# Redesigning a minibinder against a Rop-like protein

The target was a Rop-like protein from Hyphomicrobiales.

Target sequence: MSDFDEMQKKVRKLNSRAGNAKMELHDLAEDLPVNWGEIVAVAEKTYKVFAELDAAKKELAAMEAGA

Starting binder sequence: SARKEARYAPMFKKLDAQLDMMKIAYEKVKASKGLGIHKKMVSETEHDMEILIEDYEVLLSRTKSPALKAKIKADIKELKALLAKVKKQ

Computed backbone of the complex, before any changes:
Amino acid sequence: MSDFDEMQKKVRKLNSRAGNAKMELHDLAEDLPVNWGEIVAVAEKTYKVFAELDAAKKELAAMEAGA
Amino acid sequence: SARKEARYAPMFKKLDAQLDMMKIAYEKVKASKGLGIHKKMVSETEHDMEILIEDYEVLLSRTKSPALKAKIKADIKELKALLAKVKKQ
């Protein structure tokens, strides 16, 4: 399995996790003002997964350009 | 709420369609035995099944309907059994 193949697998997994984080953020927004105390924690979790996805996509793009 | 449940219905349909695709993927993995691409197909199918299990588990944790929970649990069980078969390839 190549480094490129492993990065593609990582991007697919992170894309799925980002969708799940988006669903959680959406649910919290619909609950407001109930559960307002969760805003910072949910936002930090969402940011982390999208930052990881963005970094993985950039690395995959760099592999494609440098091949 | 009813609005959340309405948003989950498309996700539920999506995961069900992906489960059907995993059954097809397993048949393709079996058919690839002895070909140069077999190991790659096994690895990719395992990975996709593991992602799908995780997605089902997230949906299960957010679903309140007992009937939908039961269906999701059954789908997870079926998918785990299918993953075990792929791992033996």
């Amino acid at each position: 399995m190549s480094d490129f193949d492993e990065m593609q697998k990582k991007v697919r997994k992170l894309n799925s996790r980002a969708g799940n984080a988006k669903m959680e953020l959406h649910d919290l927004a619909e609950d407001l003002p109930v559960n307002w105390g969760e805003i910072v924690a949910v936002a930090e979790k969402t940011y982390k997964v999208f930052a990881e996805l963005d970094a993985a996509k950039k690395e995959l793009a760099a592999m494609e350009a440098g091949a | 709420s009813a609005r959340k449940e309405a948003r989950y219905a498309p996700m539920f349909k999506k995961l069900d369609a992906q489960l059907d695709m995993m059954k097809i993927a397993y048949e393709k993995v079996k058919a690839s035995k002895g070909l140069g691409i077999h190991k790659k197909m096994v690895s990719e199918t395992e990975h996709d099944m593991e992602i799908l299990i995780e997605d089902y588990e997230v949906l299960l944790s957010r679903t309140k309907s007992p009937a939908l929970k039961a269906k999701i649990k059954a789908d997870i069980k079926e998918l785990k059994a299918l993953l075990a078969k792929v791992k033996k390839q």

All structures and effects on binding were computed, not measured.

Step 1. Were the binder to take on Lys4Arg and Ile51Ala, the predicted result would be a large loss of binding. In the starting design, Lys4 on helix 1 formed a salt bridge with target Asp31, and Ile51 on helix 2 rested against target Arg12 and Lys13. The variant could not be placed reliably on the target, so its contacts were unknown. Alanine may have been too small to cover the hydrocarbon stems of those basic side chains, but neither replacement was tested alone. Both were dropped.

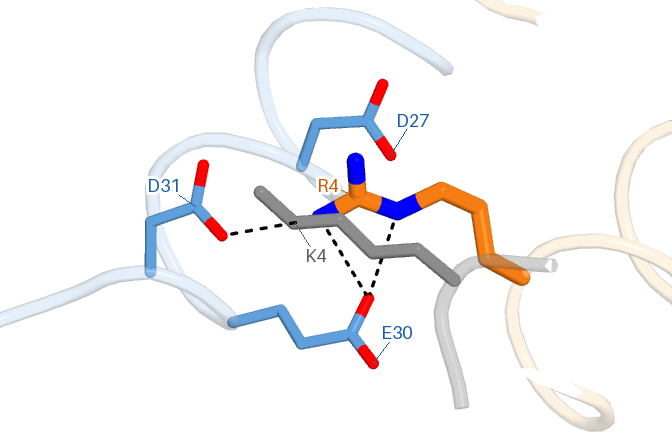
Binder Lys4Arg beside target Asp27, Glu30 and Asp31, with the old side chain in gray, the new one in orange and target residues in blue. Only one of the repeated predictions is pictured each time, with dashes for its possible hydrogen bonds; the text counts only contacts that most of the models share.

Step 2. Following Arg3Lys and Arg7Pro, the target was predicted to be bound far worse than by the starting design, which stayed in place. Binder Arg3 had touched target Glu30, while Arg7 had hydrogen-bonded to target His26 and formed salt bridges with Asp27 and Glu30. No dependable complex emerged. Proline lacks both a positive charge and a backbone amide hydrogen, so it plausibly removed those bridges and disturbed helix 1.

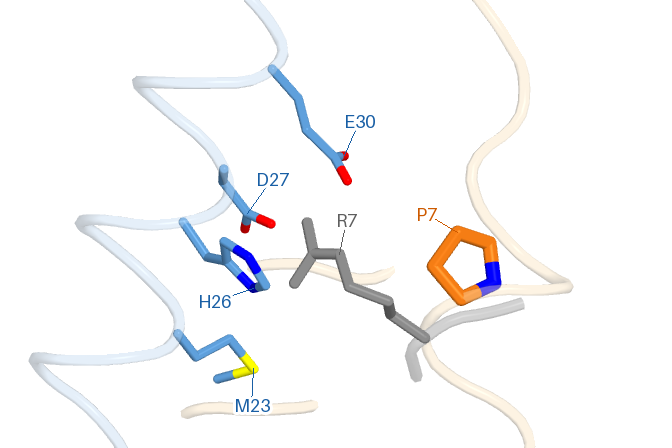
Binder Arg7Pro, laid onto the earlier design's pose, with target Met23, His26, Asp27 and Glu30.

Step 3. Lys4Gln with Glu54Val, set against the starting design, was computed to be much weaker and was discarded. Binder Lys4 had paired with target Asp31, and Glu54 on helix 2 with target Arg17. Both new side chains were neutral, which suggested a loss of charge pairing on each helix, although the modelled complex was too uncertain to show it.

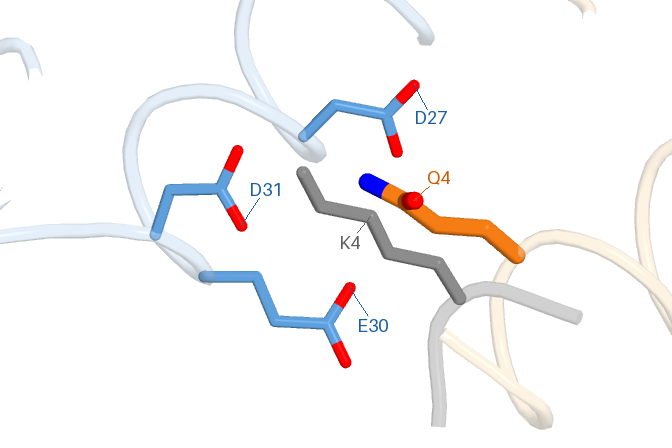
Binder Lys4Gln with target Asp27, Glu30 and Asp31.

Step 4. Giving the binder Lys4Arg and Asp48Pro resulted in a predicted loss of binding, so the starting design remained. Arg4 formed salt bridges with target Asp27 and Asp31, but Pro48 gave up the aspartate's bridge to target Arg12. Binder Lys40 also parted from target Asp5, and binder His47 from target Lys13. A proline within helix 2 may have disturbed its neighbours enough to outweigh any gain at position 4.

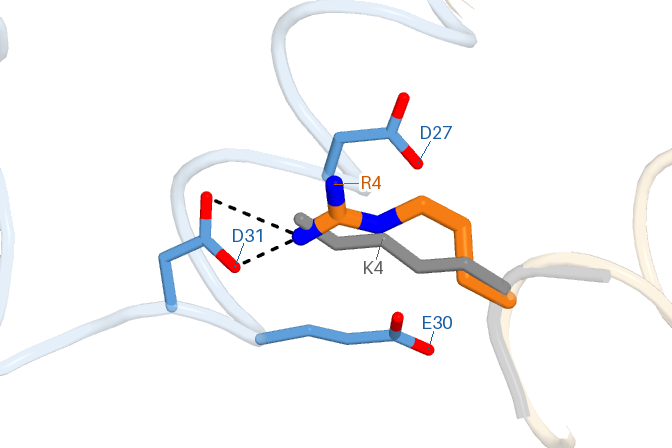
Binder Lys4Arg near target Asp27, Glu30 and Asp31.

Step 5. After Arg7Glu and Ser43Glu, the target was expected to be held far less well than by the starting design, and the pair was rejected. Binder Arg7 had faced the acidic target residues Asp27 and Glu30, and Ser43 had hydrogen-bonded to target Lys9. Repulsion between Glu7 and those acids was a likely cause, but there was no trustworthy structure to check it against.

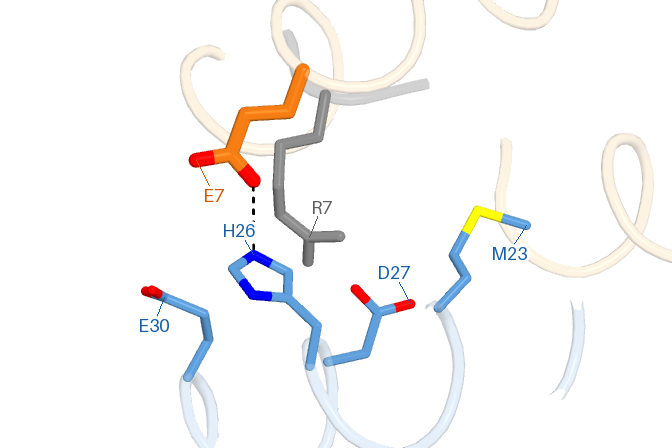
Binder Arg7Glu with target Met23, His26, Asp27 and Glu30.

Step 6. His47Asn with Arg62His, versus the starting design, was predicted to be about equivalent and was not adopted. Asn47 kept histidine's hydrogen bond to the backbone of target Lys9 but no longer lay against Lys13. His62, on helix 2, only hydrogen-bonded to target Asp27, whereas arginine had formed a salt bridge there and also touched Met23 and Glu24. New salt bridges, from binder Arg3 to target Glu30 and binder Glu50 to target Lys13, may have compensated.

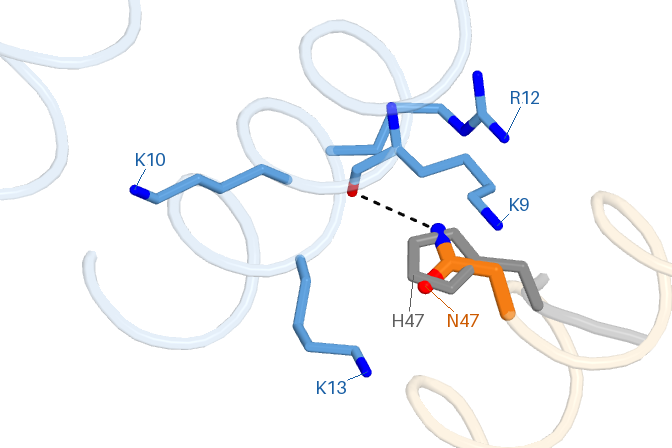
Binder His47Asn with target Lys9, Lys10, Arg12 and Lys13.

Step 7. Were the binder to take on Lys4Arg and Thr45Val, the predicted result would be an improvement in binding. Lysine's only salt bridge had been to target Asp31. Arginine, with its broad guanidinium group, bridged to Asp27 and Glu30 as well and hydrogen-bonded to the Asp27 backbone. Position 45 on helix 2 made no lasting target contact before or after, though neighbouring Glu44 gained a bridge to target Arg12. Either replacement could have contributed, especially as Lys4Arg had fared poorly with other partners. This variant became the best design so far.

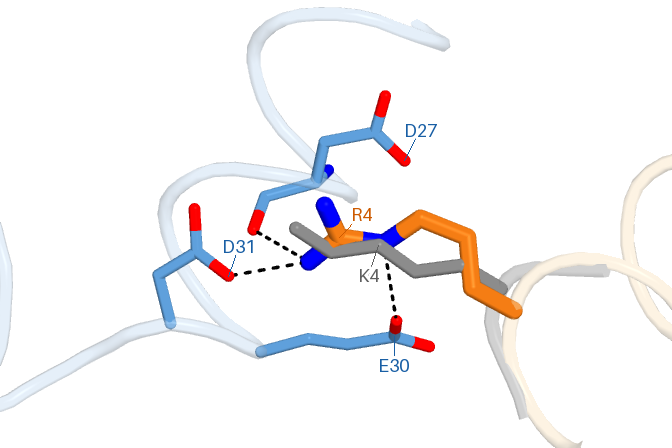
Binder Lys4Arg alongside target Asp27, Glu30 and Asp31.

Step 8. Following Glu44Gln and Asp48Tyr, the target was predicted to be bound worse than by the best design so far. Both binder acids had formed salt bridges with target Arg12. Glutamine and tyrosine hydrogen-bonded to it instead, and the tyrosine also leaned against it. Neutral partners apparently served this positive side chain less well, and the acids were retained.

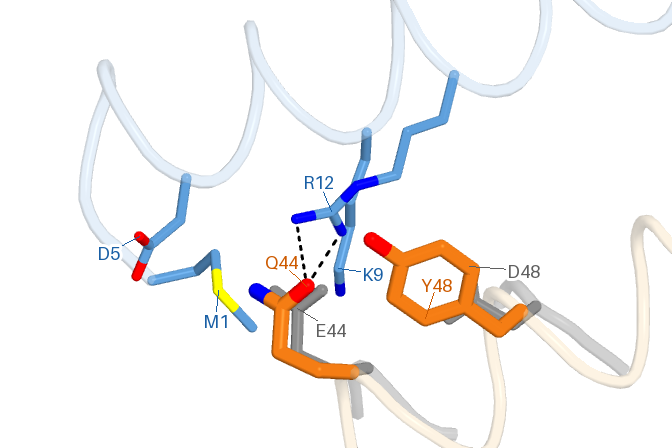
Binder Glu44Gln and Asp48Tyr with target Met1, Asp5, Lys9 and Arg12.

Step 9. Asp48Met with Arg62Lys, compared with the best design so far, was computed to be much weaker and was set aside. Met48 merely grazed target Arg12, the aspartate's salt-bridge partner. Lys62 preserved the bridge to target Asp27 but lost arginine's close fit against Met23, Glu24 and Asp27. The drop could have reflected the missing charge, the looser fit or both.

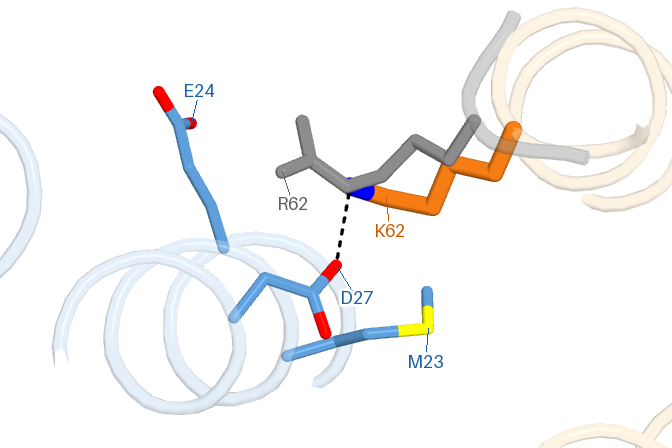
Binder Arg62Lys with target Met23, Glu24 and Asp27.

Step 10. Giving the binder His47Ser and Glu54Gln resulted in a large predicted loss of binding, and neither was kept. The small serine only brushed target Lys13 and lost histidine's hold on Lys9. Gln54, although close to glutamate in size, no longer engaged target Arg17. Binder Glu44 and Ile51 also lost interactions with target Arg12, suggesting that helix 2 had loosened along the target's basic stretch.

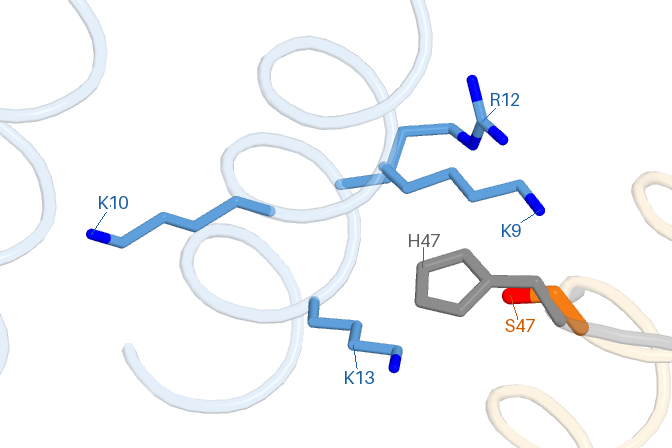
Binder His47Ser with target Lys9, Lys10, Arg12 and Lys13.

Step 11. After Ser43Arg and Arg62Ile, the target was expected to be bound far worse than by the best design so far, which was retained. No reliable arrangement of the chains was found. Arg43 would have put a positive charge near target Lys9, formerly serine's hydrogen-bond partner, while Ile62 could not replace the salt bridge to target Asp27. Either might have been costly.

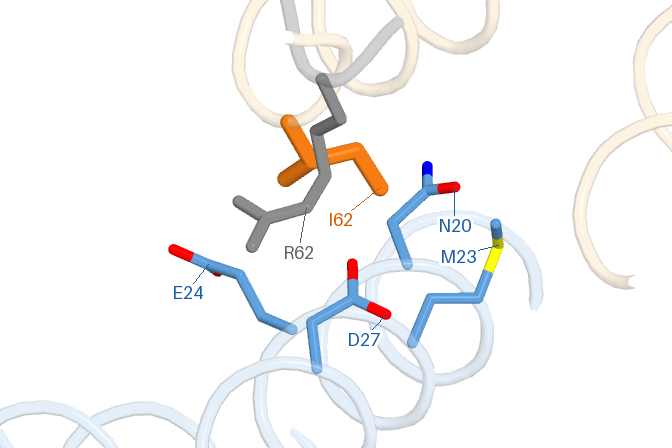
Binder Arg62Ile with target Asn20, Met23, Glu24 and Asp27.

Step 12. His47Phe with Val58Phe, versus the best design so far, was predicted to be stronger. Phe47 gave up the hydrogen bond to the backbone of target Lys9 but lay against Arg12 as well as Lys9 and Lys13. Further along helix 2, Phe58 kept valine's contact with target Asn20 and extended to Met23. Binder Ile51 and Arg62 stopped packing against target Arg12 and Met23, respectively. The rings probably covered these surfaces more fully, since even lysine and arginine offer nonpolar stems. Both replacements were carried forward, their separate contributions unknown.

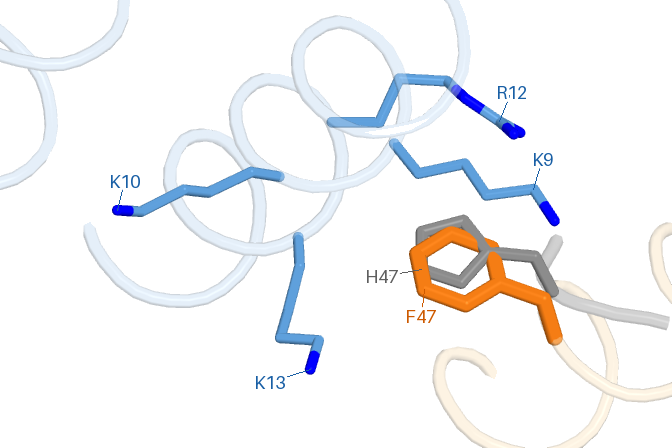
Binder His47Phe with target Lys9, Lys10, Arg12 and Lys13.

Step 13. Were the binder to take on Tyr8Trp and Asp55Glu, the predicted result would be essentially no change in binding. Trp8 on helix 1 reproduced tyrosine's packing against target Met23 and Asp27 and its hydrogen bond to Asp27. Glu55 on helix 2 kept the hydrogen bond to target Ser16 but lost that to Asn20, and binder Arg4 lost its bridge to target Asp31. The larger side chains offered no evident net benefit and were left out.

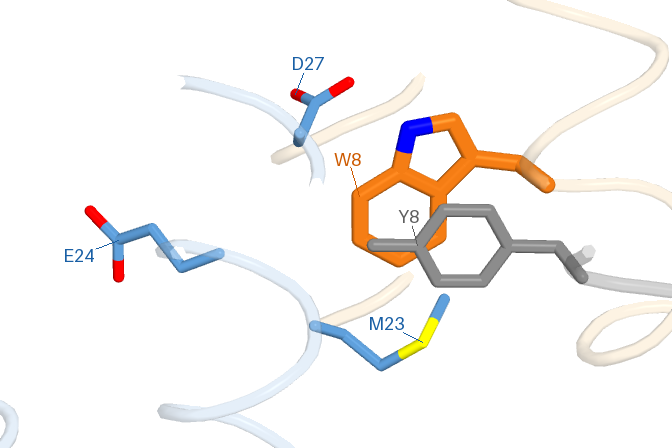
Binder Tyr8Trp with target Met23, Glu24 and Asp27.

Step 14. Following Arg3Lys and Ala17Val, the target was predicted to be bound about as well as by the best design so far, which stayed unchanged. Binder position 3 only skimmed target Glu30 with either side chain, and position 17, also on helix 1, had no persistent target contact. Both seemed too peripheral for such mild replacements to matter.

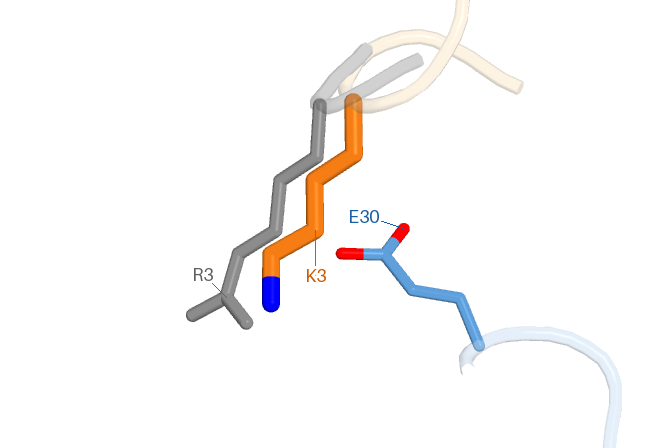
Binder Arg3Lys with target Glu30.

Step 15. Arg3Val with Arg7Lys, set against the best design so far, was computed to be roughly equivalent and was not taken up. Val3 lost the faint contact with target Glu30. Lys7 kept the salt bridge to target Asp27 but not that to Glu30, and added hydrogen bonds to His26 and the Met23 backbone. Binder Arg4 picked up the Glu30 bridge, suggesting that nearby positive residues could cover for each other.

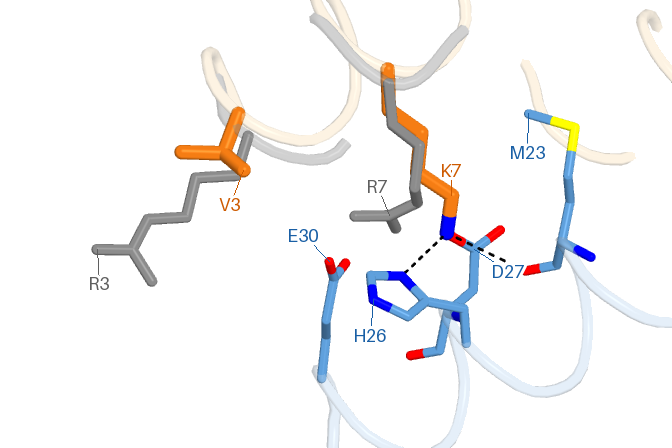
Binder Arg7Lys and Arg3Val with target Met23, His26, Asp27 and Glu30.

Step 16. Giving the binder Leu35Lys and Asp55Asn resulted in a predicted improvement in binding, and both were carried forward. Loop position 35 had no stable target contact as either residue, and Asn55 hydrogen-bonded to target Ser16 and Asn20 just as aspartate had. Those neutral partners did not require a charged side chain, but the contacts did not explain the gain.

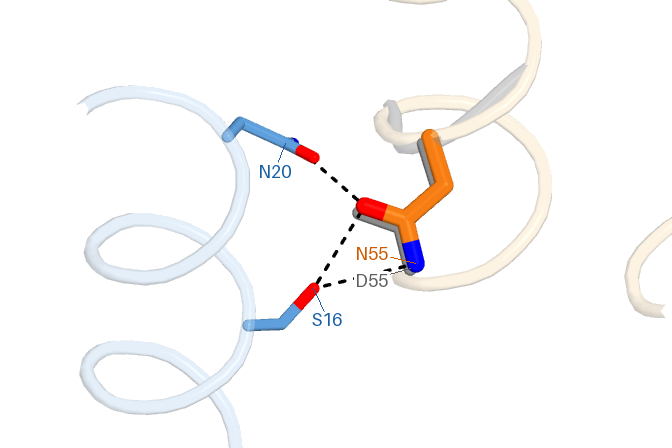
Binder Asp55Asn with target Ser16 and Asn20.

Step 17. After Arg7Lys and Phe47Lys, the target was expected to be bound worse than by the best design so far, and the pair was dropped. Lys7 again kept the bridge to target Asp27 and lost that to Glu30. Lys47 hardly reached target Lys9 and Arg12, where the ring had sat snugly. Because Arg7Lys had been tolerated in step 15, suspicion fell on Lys47, a positive charge facing a positive patch.

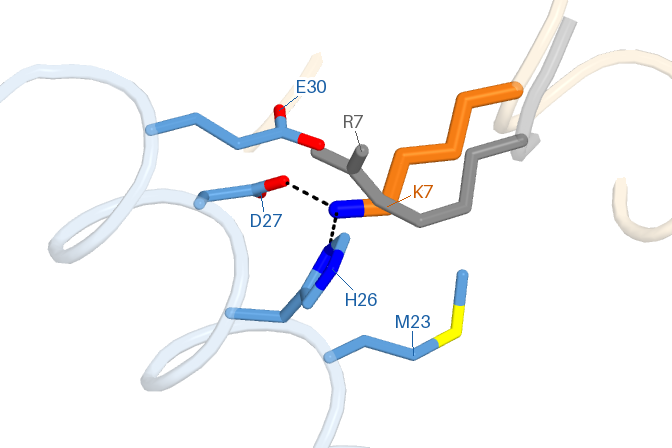
Binder Arg7Lys with target Met23, His26, Asp27 and Glu30.

The best design overall came from step 16 and was predicted to bind far better than the start. It carried Lys4Arg, Leu35Lys, Thr45Val, His47Phe, Asp55Asn and Val58Phe.

Final binder sequence: SARREARYAPMFKKLDAQLDMMKIAYEKVKASKGKGIHKKMVSEVEFDMEILIENYEFLLSRTKSPALKAKIKADIKELKALLAKVKKQ

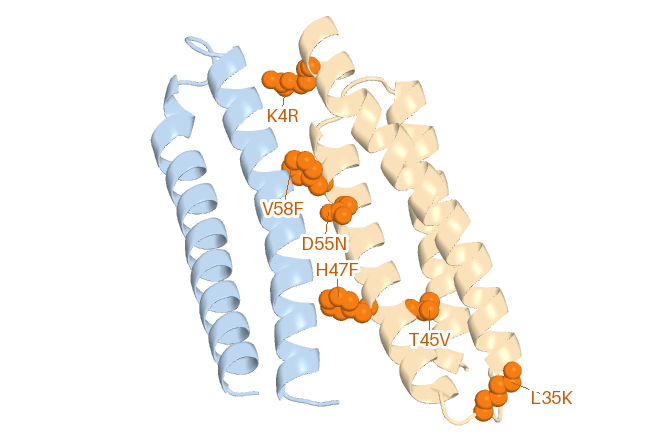
The whole final complex, with the target in pale blue, the binder in pale orange and side chains that differ from the start as orange spheres.

The predictions favored a binder that met each charged patch with the opposite charge. Target Asp27, Glu30 and Asp31 were matched by binder Arg4, Arg7 and Arg62, with lysine tolerated at position 7 in one pairing. Target Lys9, Arg12 and Arg17 were matched by binder Glu44, Asp48 and Glu54. Aromatic rings supplied packing: binder Phe47 against target Lys9, Arg12 and Lys13, and binder Phe58 and Tyr8 (or tryptophan) around target Met23. Small polar side chains supplied hydrogen bonds, from binder Ser43 to target Lys9 and from binder Asn55 to target Ser16 and Asn20.

Since every replacement came with a partner, the cautions remained inferences. The predictions favored avoiding proline in the contacting helices, like charges facing each other at binder positions 7, 43 and 47, neutral substitutes for the charged residues at 4, 44, 48, 54 and 62, and very small side chains at 47 and 51.